Substitutions in a minibinder against a Leptolyngbya helix-turn-helix domain protein

The target is a helix-turn-helix domain protein from the Leptolyngbya group, and the sequence used may represent one domain of it.

Target sequence: MAYPMNLPVSASTFAEWLHFQRHKKGIRQKELAKALNISHKTVSAWETGYSIPKLNPEQTKILCEMLECSFEELAEAFAQSQAIERVAS

Starting binder sequence: SSSEEEEIEAKVREIEERAEEYMKKGSGKAREFAKKAVRLLRKFAKRGQWNVVLFLLNVLESLLNSSAQ

The two are predicted to dock like this:
């Protein structure tokens, strides 16, 4: 049995936040990818921490709508990220 | 390391300037989005939280480039 989910973790990365929010809302990676008009591989890379999203304003709006979060909440999730600053580099 | 931060700060100033010009001409929804994004950009840049700053810079630049001319 895994440790209780309420244990402290340094798990404040955007990747972990996105994974949690998506699962909490019952959204599949393929559904998110389709809504954002990007590949499923890209969404997977976000959730594994290998890339940081590069979104235009429309994609950002859609992401917030699907995850039922504010733009501020999305930005705060990125602010807490410690994993990767720029994937394209 | 401080050289990369200086480059990001310079980009922030550039994007802020372009966004302010855009907001003079922008439509209601797009202008309000730009205003919110600039406010967050300034907040996080002041704190030195560069990963969210880079995210916001990309969103704002995409908006500004799509509004070319």
């Amino acid at each position: 049995m895994a440790y209780p989910m309420n244990l402290p973790v340094s798990a404040s990365t955007f990747a972990e936040w996105l994974h949690f929010q998506r699962h909490k809302k019952g959204i599949r990676q393929k559904e998110l990818a389709k809504a954002l008009n990007i590949s499923h591989k890209t969404v997977s890379a976000w959730e594994t921490g290998y890339s940081i999203p590069k979104l235009n304003p429309e994609q950002t709006k859609i992401l917030c709508e699907m995850l039922e979060c504010s733009f501020e909440e999305l930005a705060e999730a990125f602010a807490q990220s410690q994993a990767i600053e720029r994937v394209a580099s | 390391s401080s050289s990369e931060e200086e480059e990001i700060e310079a980009k922030v100033r550039e994007i802020e300037e372009r966004a302010e010009e855009y907001m003079k001409k922008g439509s209601g929804k797009a202008r309000e989005f730009a205003k919110k994004a600039v406010r967050l950009l300034r907040k996080f840049a002041k704190r030195g939280q560069w990963n969210v700053v880079l995210f916001l810079l990309n969103v704002l630049e995409s908006l500004l480039n799509s509004s070319a001319q």

All structures and binding effects described here are computed predictions, and none has been measured.

Candidate 1. Following Phe44Lys, the target is predicted to be bound less well than by the parent sequence, here the starting binder. Phe44, in the binder's second helix, rests against target Glu76 and Ala79. Lysine forms a salt bridge with Glu76 but gives up the Ala79 contact, and binder Gln49 loses its hydrogen bond to the Ala79 backbone. Although binder Phe55 now reaches target Ala75, an exposed charge pair seems a poor exchange for the ring's broad surface.

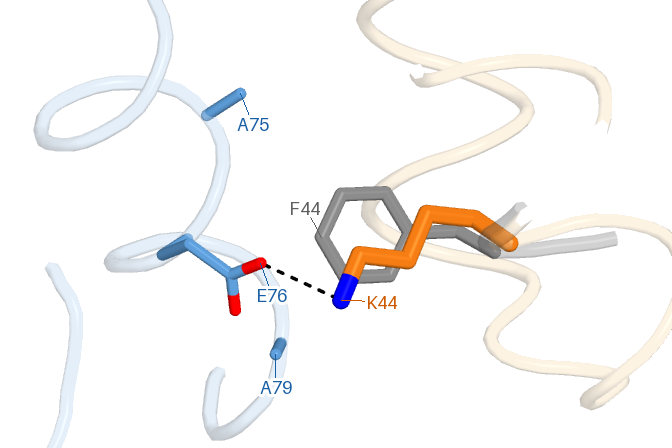
Phe44Lys near target Ala75, Glu76 and Ala79, with the old side chain in gray, the new one in orange and target residues in blue. Dashes in these pictures mark polar contacts in a single prediction; the text goes by what most predictions agree on, which may be fewer bonds.

Candidate 2. Lys36Arg, compared with the parent sequence, produces tighter predicted binding. Both side chains extend from the second helix to touch target Phe71 and form a salt bridge with Glu72, although arginine no longer lies against Glu72 as lysine does. No new contact explains the gain, but the flat guanidinium group may pair more favorably with the carboxylate. Arg36 is carried forward.

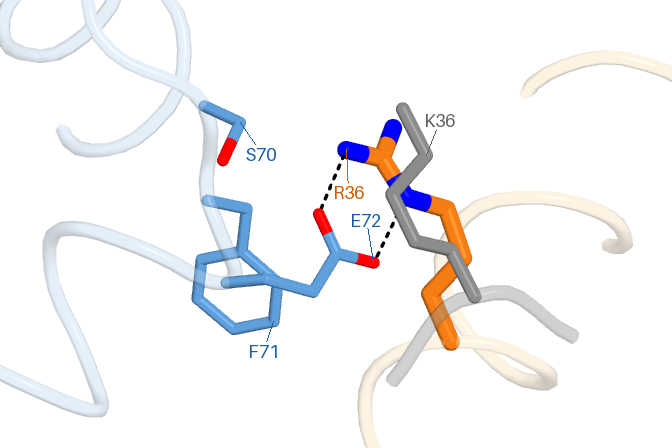
Lys36Arg near target Ser70, Phe71 and Glu72.

Candidate 3. Predicted affinity for Val59Tyr is compromised relative to the parent sequence. Val59, in the third helix, touches target Pro57, while tyrosine also reaches Thr60 and Phe71. The binder shifts, bringing its Ser62 against Pro57 and separating its Phe33 from both Pro57 and Phe71. The new ring appears to compete for space that Phe33 already fills well.

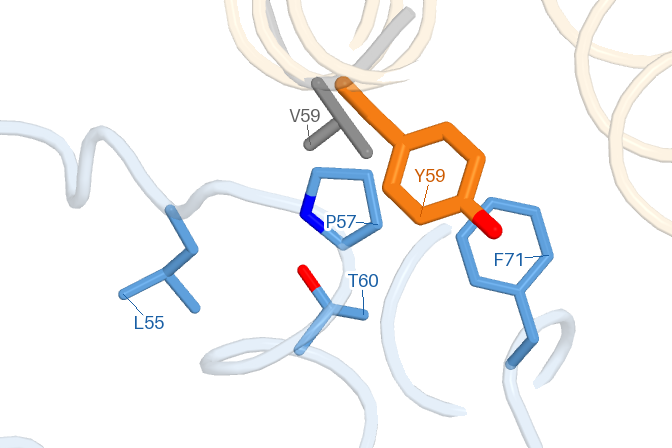
Val59Tyr near target Leu55, Pro57, Thr60 and Phe71.

Candidate 4. With Ser1Gln, Glu5Ala and Leu40Ser, the binder is expected to be looser than the parent sequence. Positions 1 and 5 make no lasting contact with the target before or after. Leu40, in the second helix, sits against target Phe71 and Glu72, which serine only grazes. Binder Phe44 and Asn51 gain contacts with target Ala75 and Gln82, respectively. Loss of the leucine's nonpolar bulk is the likeliest cause, though it is not tested alone.

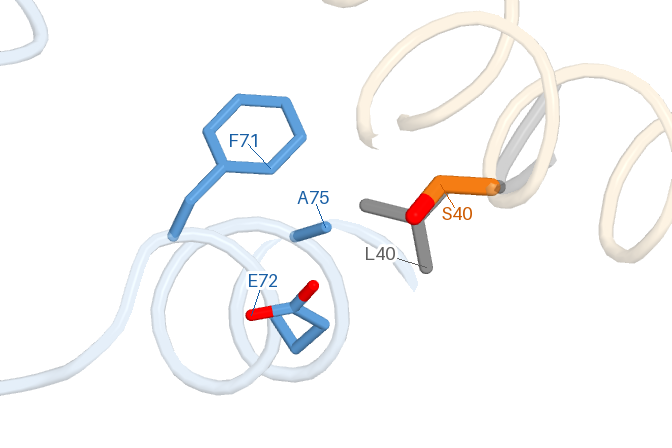
Leu40Ser near target Phe71, Glu72 and Ala75.

Candidate 5. Following Arg36Lys, Lys43Tyr and Asn51Glu, the target is predicted to be held more weakly than by the parent sequence. Lys36 retains the salt bridge to target Glu72, but tyrosine at position 43, also in the second helix, loses the one Lys43 makes with Glu76. In the third helix, Asn51 only brushes the target, whereas Glu51 forms a backbone hydrogen bond with target Gln82. Undoing the favorable Lys36Arg substitution probably contributes, and the other effects cannot be separated.

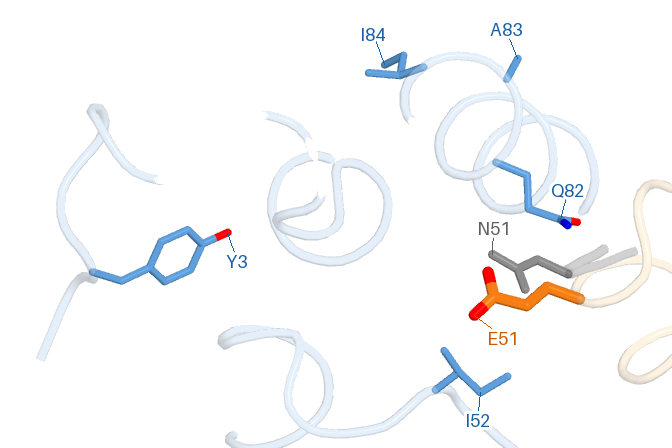
Asn51Glu near target Ile52, Gln82, Ala83 and Ile84.

Candidate 6. Lys43Arg produces modelled binding about equivalent to that of the parent sequence. Arginine keeps the positive charge but makes no persistent target contact, so the salt bridge with Glu76 disappears, while binder Asn51 comes to touch target Gln82. The bridge therefore seems to contribute little, as is common for solvent-exposed charge pairs. The parent sequence retains Lys43.

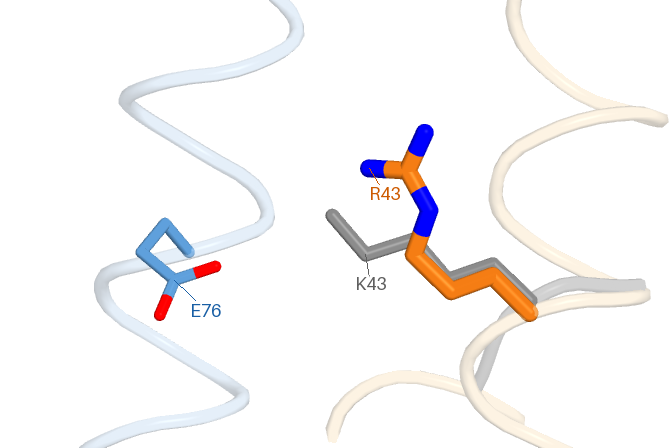
Lys43Arg near target Glu76.

Candidate 7. Computed affinity for Phe33Met falls below that of the parent sequence. Phe33, in the second helix, spans target Pro57 and Phe71, but methionine keeps only Pro57. The binder repositions, its Ser62 meeting Pro57 and its Asn58 losing a contact with target Lys54. A flexible chain, although hydrophobic, apparently cannot replace a rigid ring between the proline and the aromatic residue.

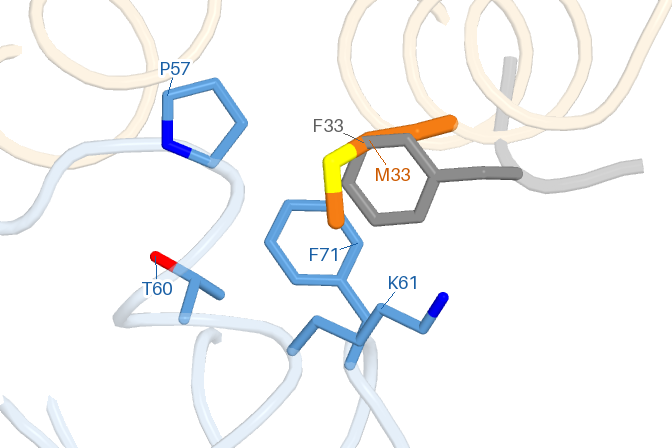
Phe33Met near target Pro57, Thr60, Lys61 and Phe71.

Candidate 8. With Phe55Leu, the binder is expected to be far looser than the parent sequence. Phe55 projects from the third helix into a hydrophobic patch formed by target Phe71, Leu74 and Phe78. Leucine keeps Phe78 and touches the target's own Leu55, but loses Phe71 and Leu74. The size of the penalty suggests that this patch needs the reach and flat face of an aromatic ring.

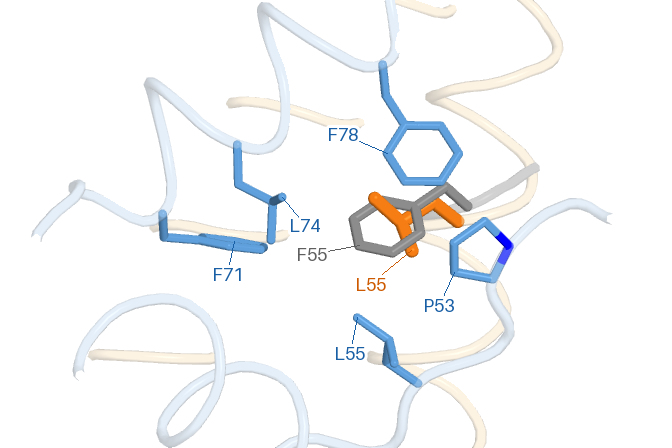
Binder Phe55Leu near target Leu55, Phe71, Leu74 and Phe78.

Candidate 9. Following Phe33Tyr, the target is predicted to be bound less tightly than by the parent sequence. Tyrosine preserves the contacts with target Pro57 and Phe71, and binder Asn51 gains one with target Gln82, so the contacts do not explain the decline. One possibility is that the added hydroxyl gives up water in a nonpolar site without finding a hydrogen-bonding partner.

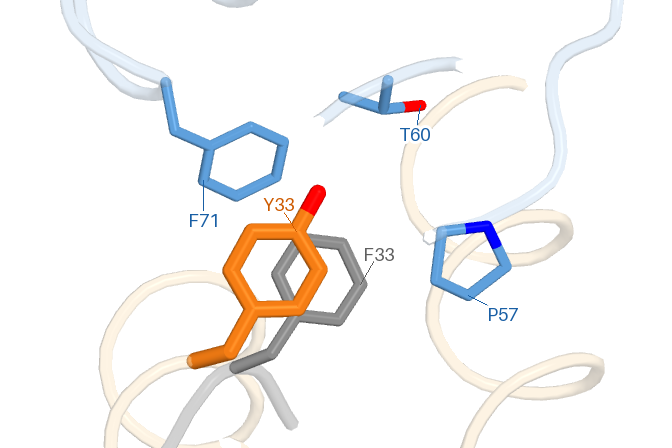
Phe33Tyr near target Pro57, Thr60 and Phe71.

Candidate 10. Val52Ala, compared with the parent sequence, produces stronger predicted binding. Val52, in the third helix, faces Ala75, Phe78 and Ala79 on a target helix, and alanine keeps only Phe78 and Ala79. However, binder Phe44 and Phe55 now both reach Ala75, and binder Gln49 settles against Ala79. Removing the branched side chain plausibly lets its neighbors fit more closely, and alanine also suits a helix better than valine. Ala52 joins Arg36 in the parent sequence.

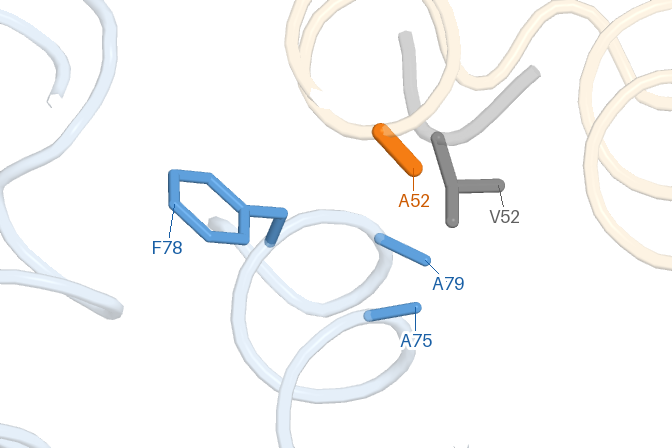
Val52Ala near target Ala75, Phe78 and Ala79.

Candidate 11. Predicted affinity for Phe55Val is severely compromised relative to the parent sequence. Phe55 now contacts target Phe71, Leu74, Ala75 and Phe78, of which valine retains only Phe78. As with leucine, a smaller aliphatic side chain seems to leave the patch underfilled, so hydrophobic character alone is evidently insufficient.

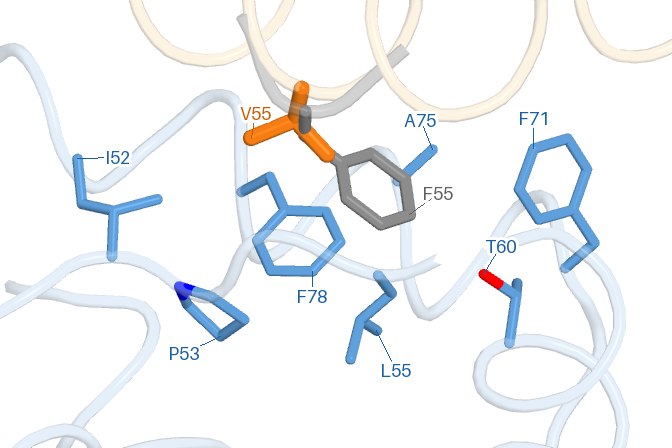
Phe55Val near target Phe71, Ala75 and Phe78.

Candidate 12. With Val59Phe, the binder is likely to be weaker than the parent sequence. Like tyrosine, phenylalanine adds target Thr60 and Phe71 to the valine's contact with Pro57. Binder Ser62 again gains Pro57, and binder Phe33 again loses it. Since the decline recurs without a hydroxyl, ring bulk is the probable cause: extra contacts need not help when they displace a well-placed neighbor.

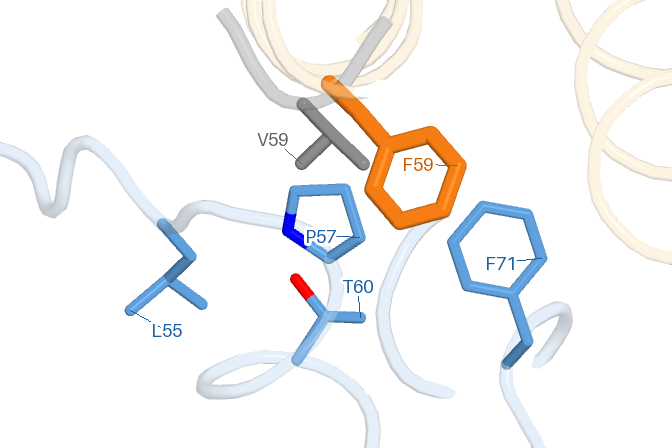
Val59Phe near target Leu55, Pro57, Thr60 and Phe71.

Candidate 13. Following Leu56Arg, the target is predicted to be bound far less well than by the parent sequence. Leu56, in the third helix, lies against target Phe71. The arginine variant has no reliable modelled placement on the target, so its contacts cannot be described. A long, charged side chain would presumably be difficult to bury within this nonpolar part of the interface.

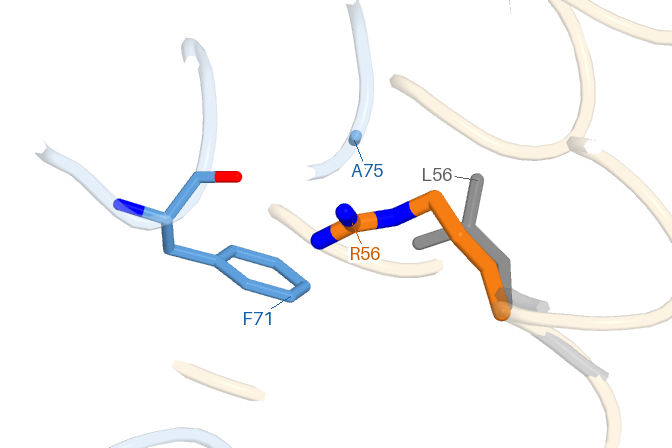
Leu56Arg, laid onto the parent's pose, near target Phe71 and Ala75.

Candidate 14. Ala52Ser produces computed binding roughly equal to that of the parent sequence. Alanine makes nonpolar contacts with target Phe78 and Ala79, whereas serine hydrogen-bonds to the backbone at Ala75 and Ala79. These bonds may simply repay the cost of burying a hydroxyl. Together with the valine result, this suggests that small size matters more here than polarity. Ala52 is retained.

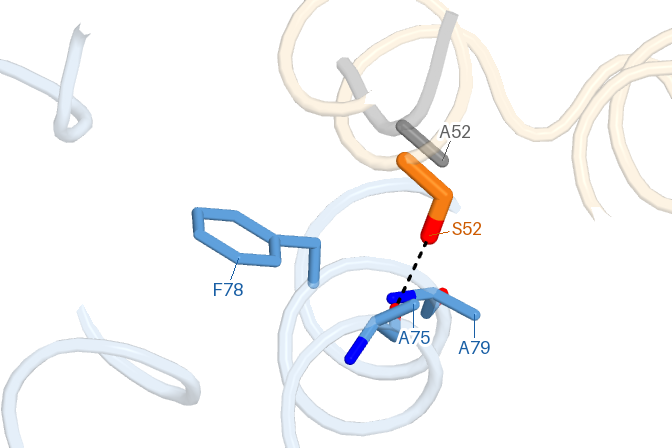
Ala52Ser near target Ala75, Phe78 and Ala79.

Candidate 15. Predicted affinity for the combination of Glu7Arg, Phe44Tyr and Asn51Gln is improved over the parent sequence. Position 7, in the first helix, has no stable target contact with either side chain. Tyr44 keeps the ring against target Ala75 and Ala79 and now hydrogen-bonds to Glu76, while binder Lys43 loses its salt bridge to that residue. Gln51 rests on target Ile52, which asparagine only skims. Both interface changes are chemically plausible gains, but no substitution can be credited individually. All three are carried forward.

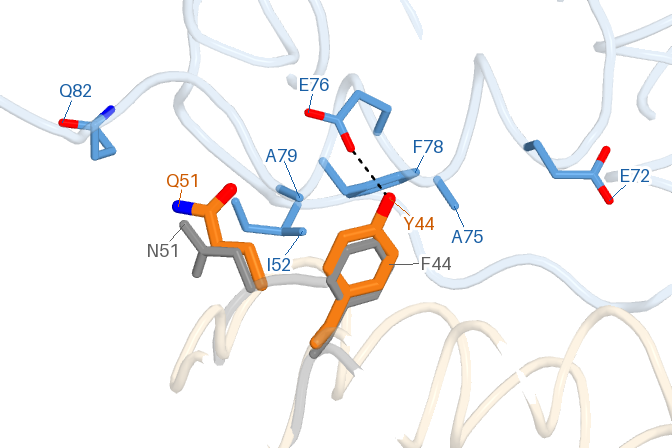
Asn51Gln and Phe44Tyr near target Ile52, Ala75, Glu76 and Ala79.

Candidate 16. With Phe33Leu, Asn58Lys and Val59Lys, the binder is expected to be much looser than the parent sequence. In the parent, Phe33 and Val59 both cover target Pro57, and Phe33 also meets Phe71. Asn58, in the third helix, touches target Lys54 and hydrogen-bonds to the backbone of target Leu55. The variant cannot be positioned on the target with any certainty. Loss of the ring, repulsion from Lys54 and a charge beside Pro57 could each contribute.

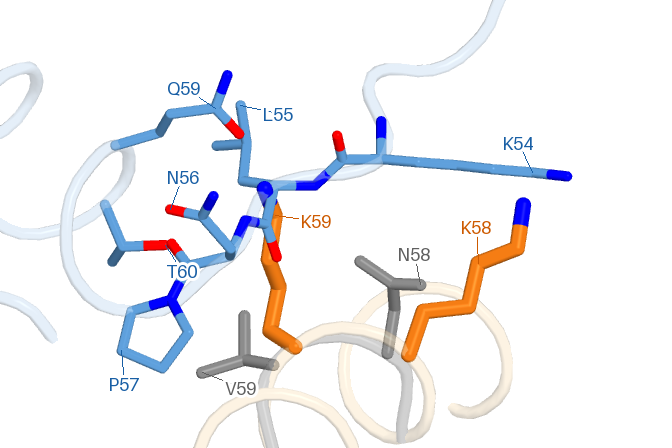
Val59Lys and Asn58Lys, laid onto the parent's pose, near target Lys54, Leu55, Asn56 and Pro57.

Candidate 17. Following Phe33Tyr, Arg39Val and Gln49Val, the target is predicted to be held far more weakly than by the parent sequence. Tyr33 still meets target Pro57 and Phe71, and Val49, in the loop before the third helix, still touches target Ala79. Position 39, in the second helix, stays clear of sustained contact. The contacts thus leave the large loss unexplained. Phe33Tyr alone carries a smaller penalty in candidate 9, so the valines may add to it, perhaps through the binder's own fold.

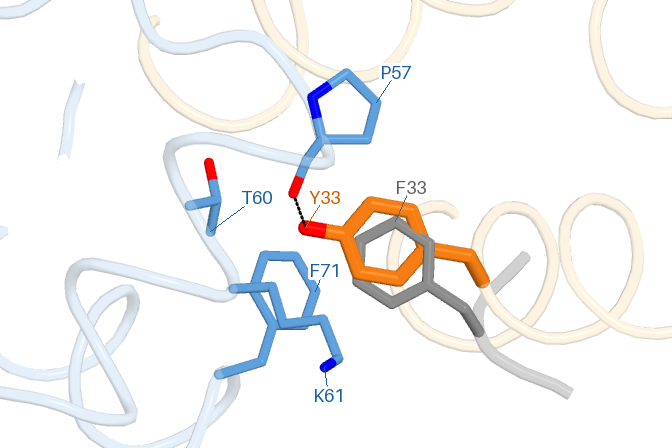
Phe33Tyr near target Pro57, Thr60, Lys61 and Phe71.

The best design overall is candidate 15, which differs from the starting binder by Glu7Arg, Lys36Arg, Phe44Tyr, Asn51Gln and Val52Ala. It is predicted to bind far better than the starting binder, and its interface is modelled with confidence.

Final binder sequence: SSSEEERIEAKVREIEERAEEYMKKGSGKAREFAKRAVRLLRKYAKRGQWQAVLFLLNVLESLLNSSAQ

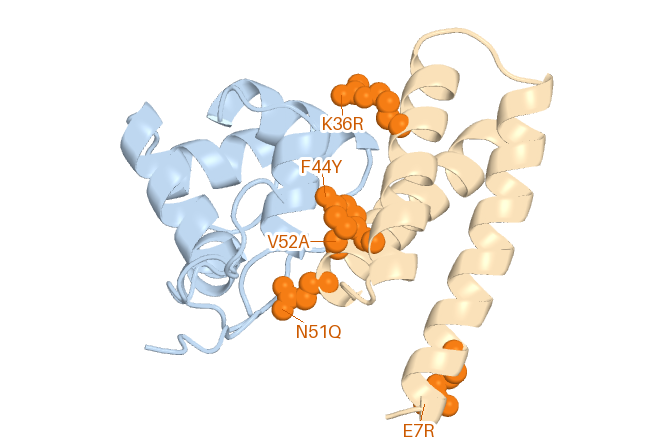
The final complex, with the target in pale blue, the binder in pale orange and side chains that differ from the start as orange spheres.

The predictions favor a binder whose second and third helices cover the nonpolar target surface from Pro57 across Phe71 to Phe78 and Ala79. Phenylalanine is preferred at binder position 55, where it fills the patch around target Phe71, Leu74, Ala75 and Phe78, and at position 33, where it spans Pro57 and Phe71. Leucines at binder positions 56 and 40 complete the cover of Phe71, although the evidence for position 40 comes from a combined change. Neighboring side chains do best when compact: alanine or serine at position 52, and valine at position 59.

Around this core, the predictions favor arginine at binder position 36, paired with target Glu72, and an aromatic ring at position 44. Tyr44 and Gln51 are supported only as part of a combination with Arg7. Asn58 supplies a hydrogen bond to the target backbone but is not tested alone, while the salt bridge from position 43 appears dispensable. The predictions argue against smaller aliphatic residues at position 55, methionine or tyrosine at 33, aromatic rings at 59, arginine at 56, and trading the ring at 44 for lysine.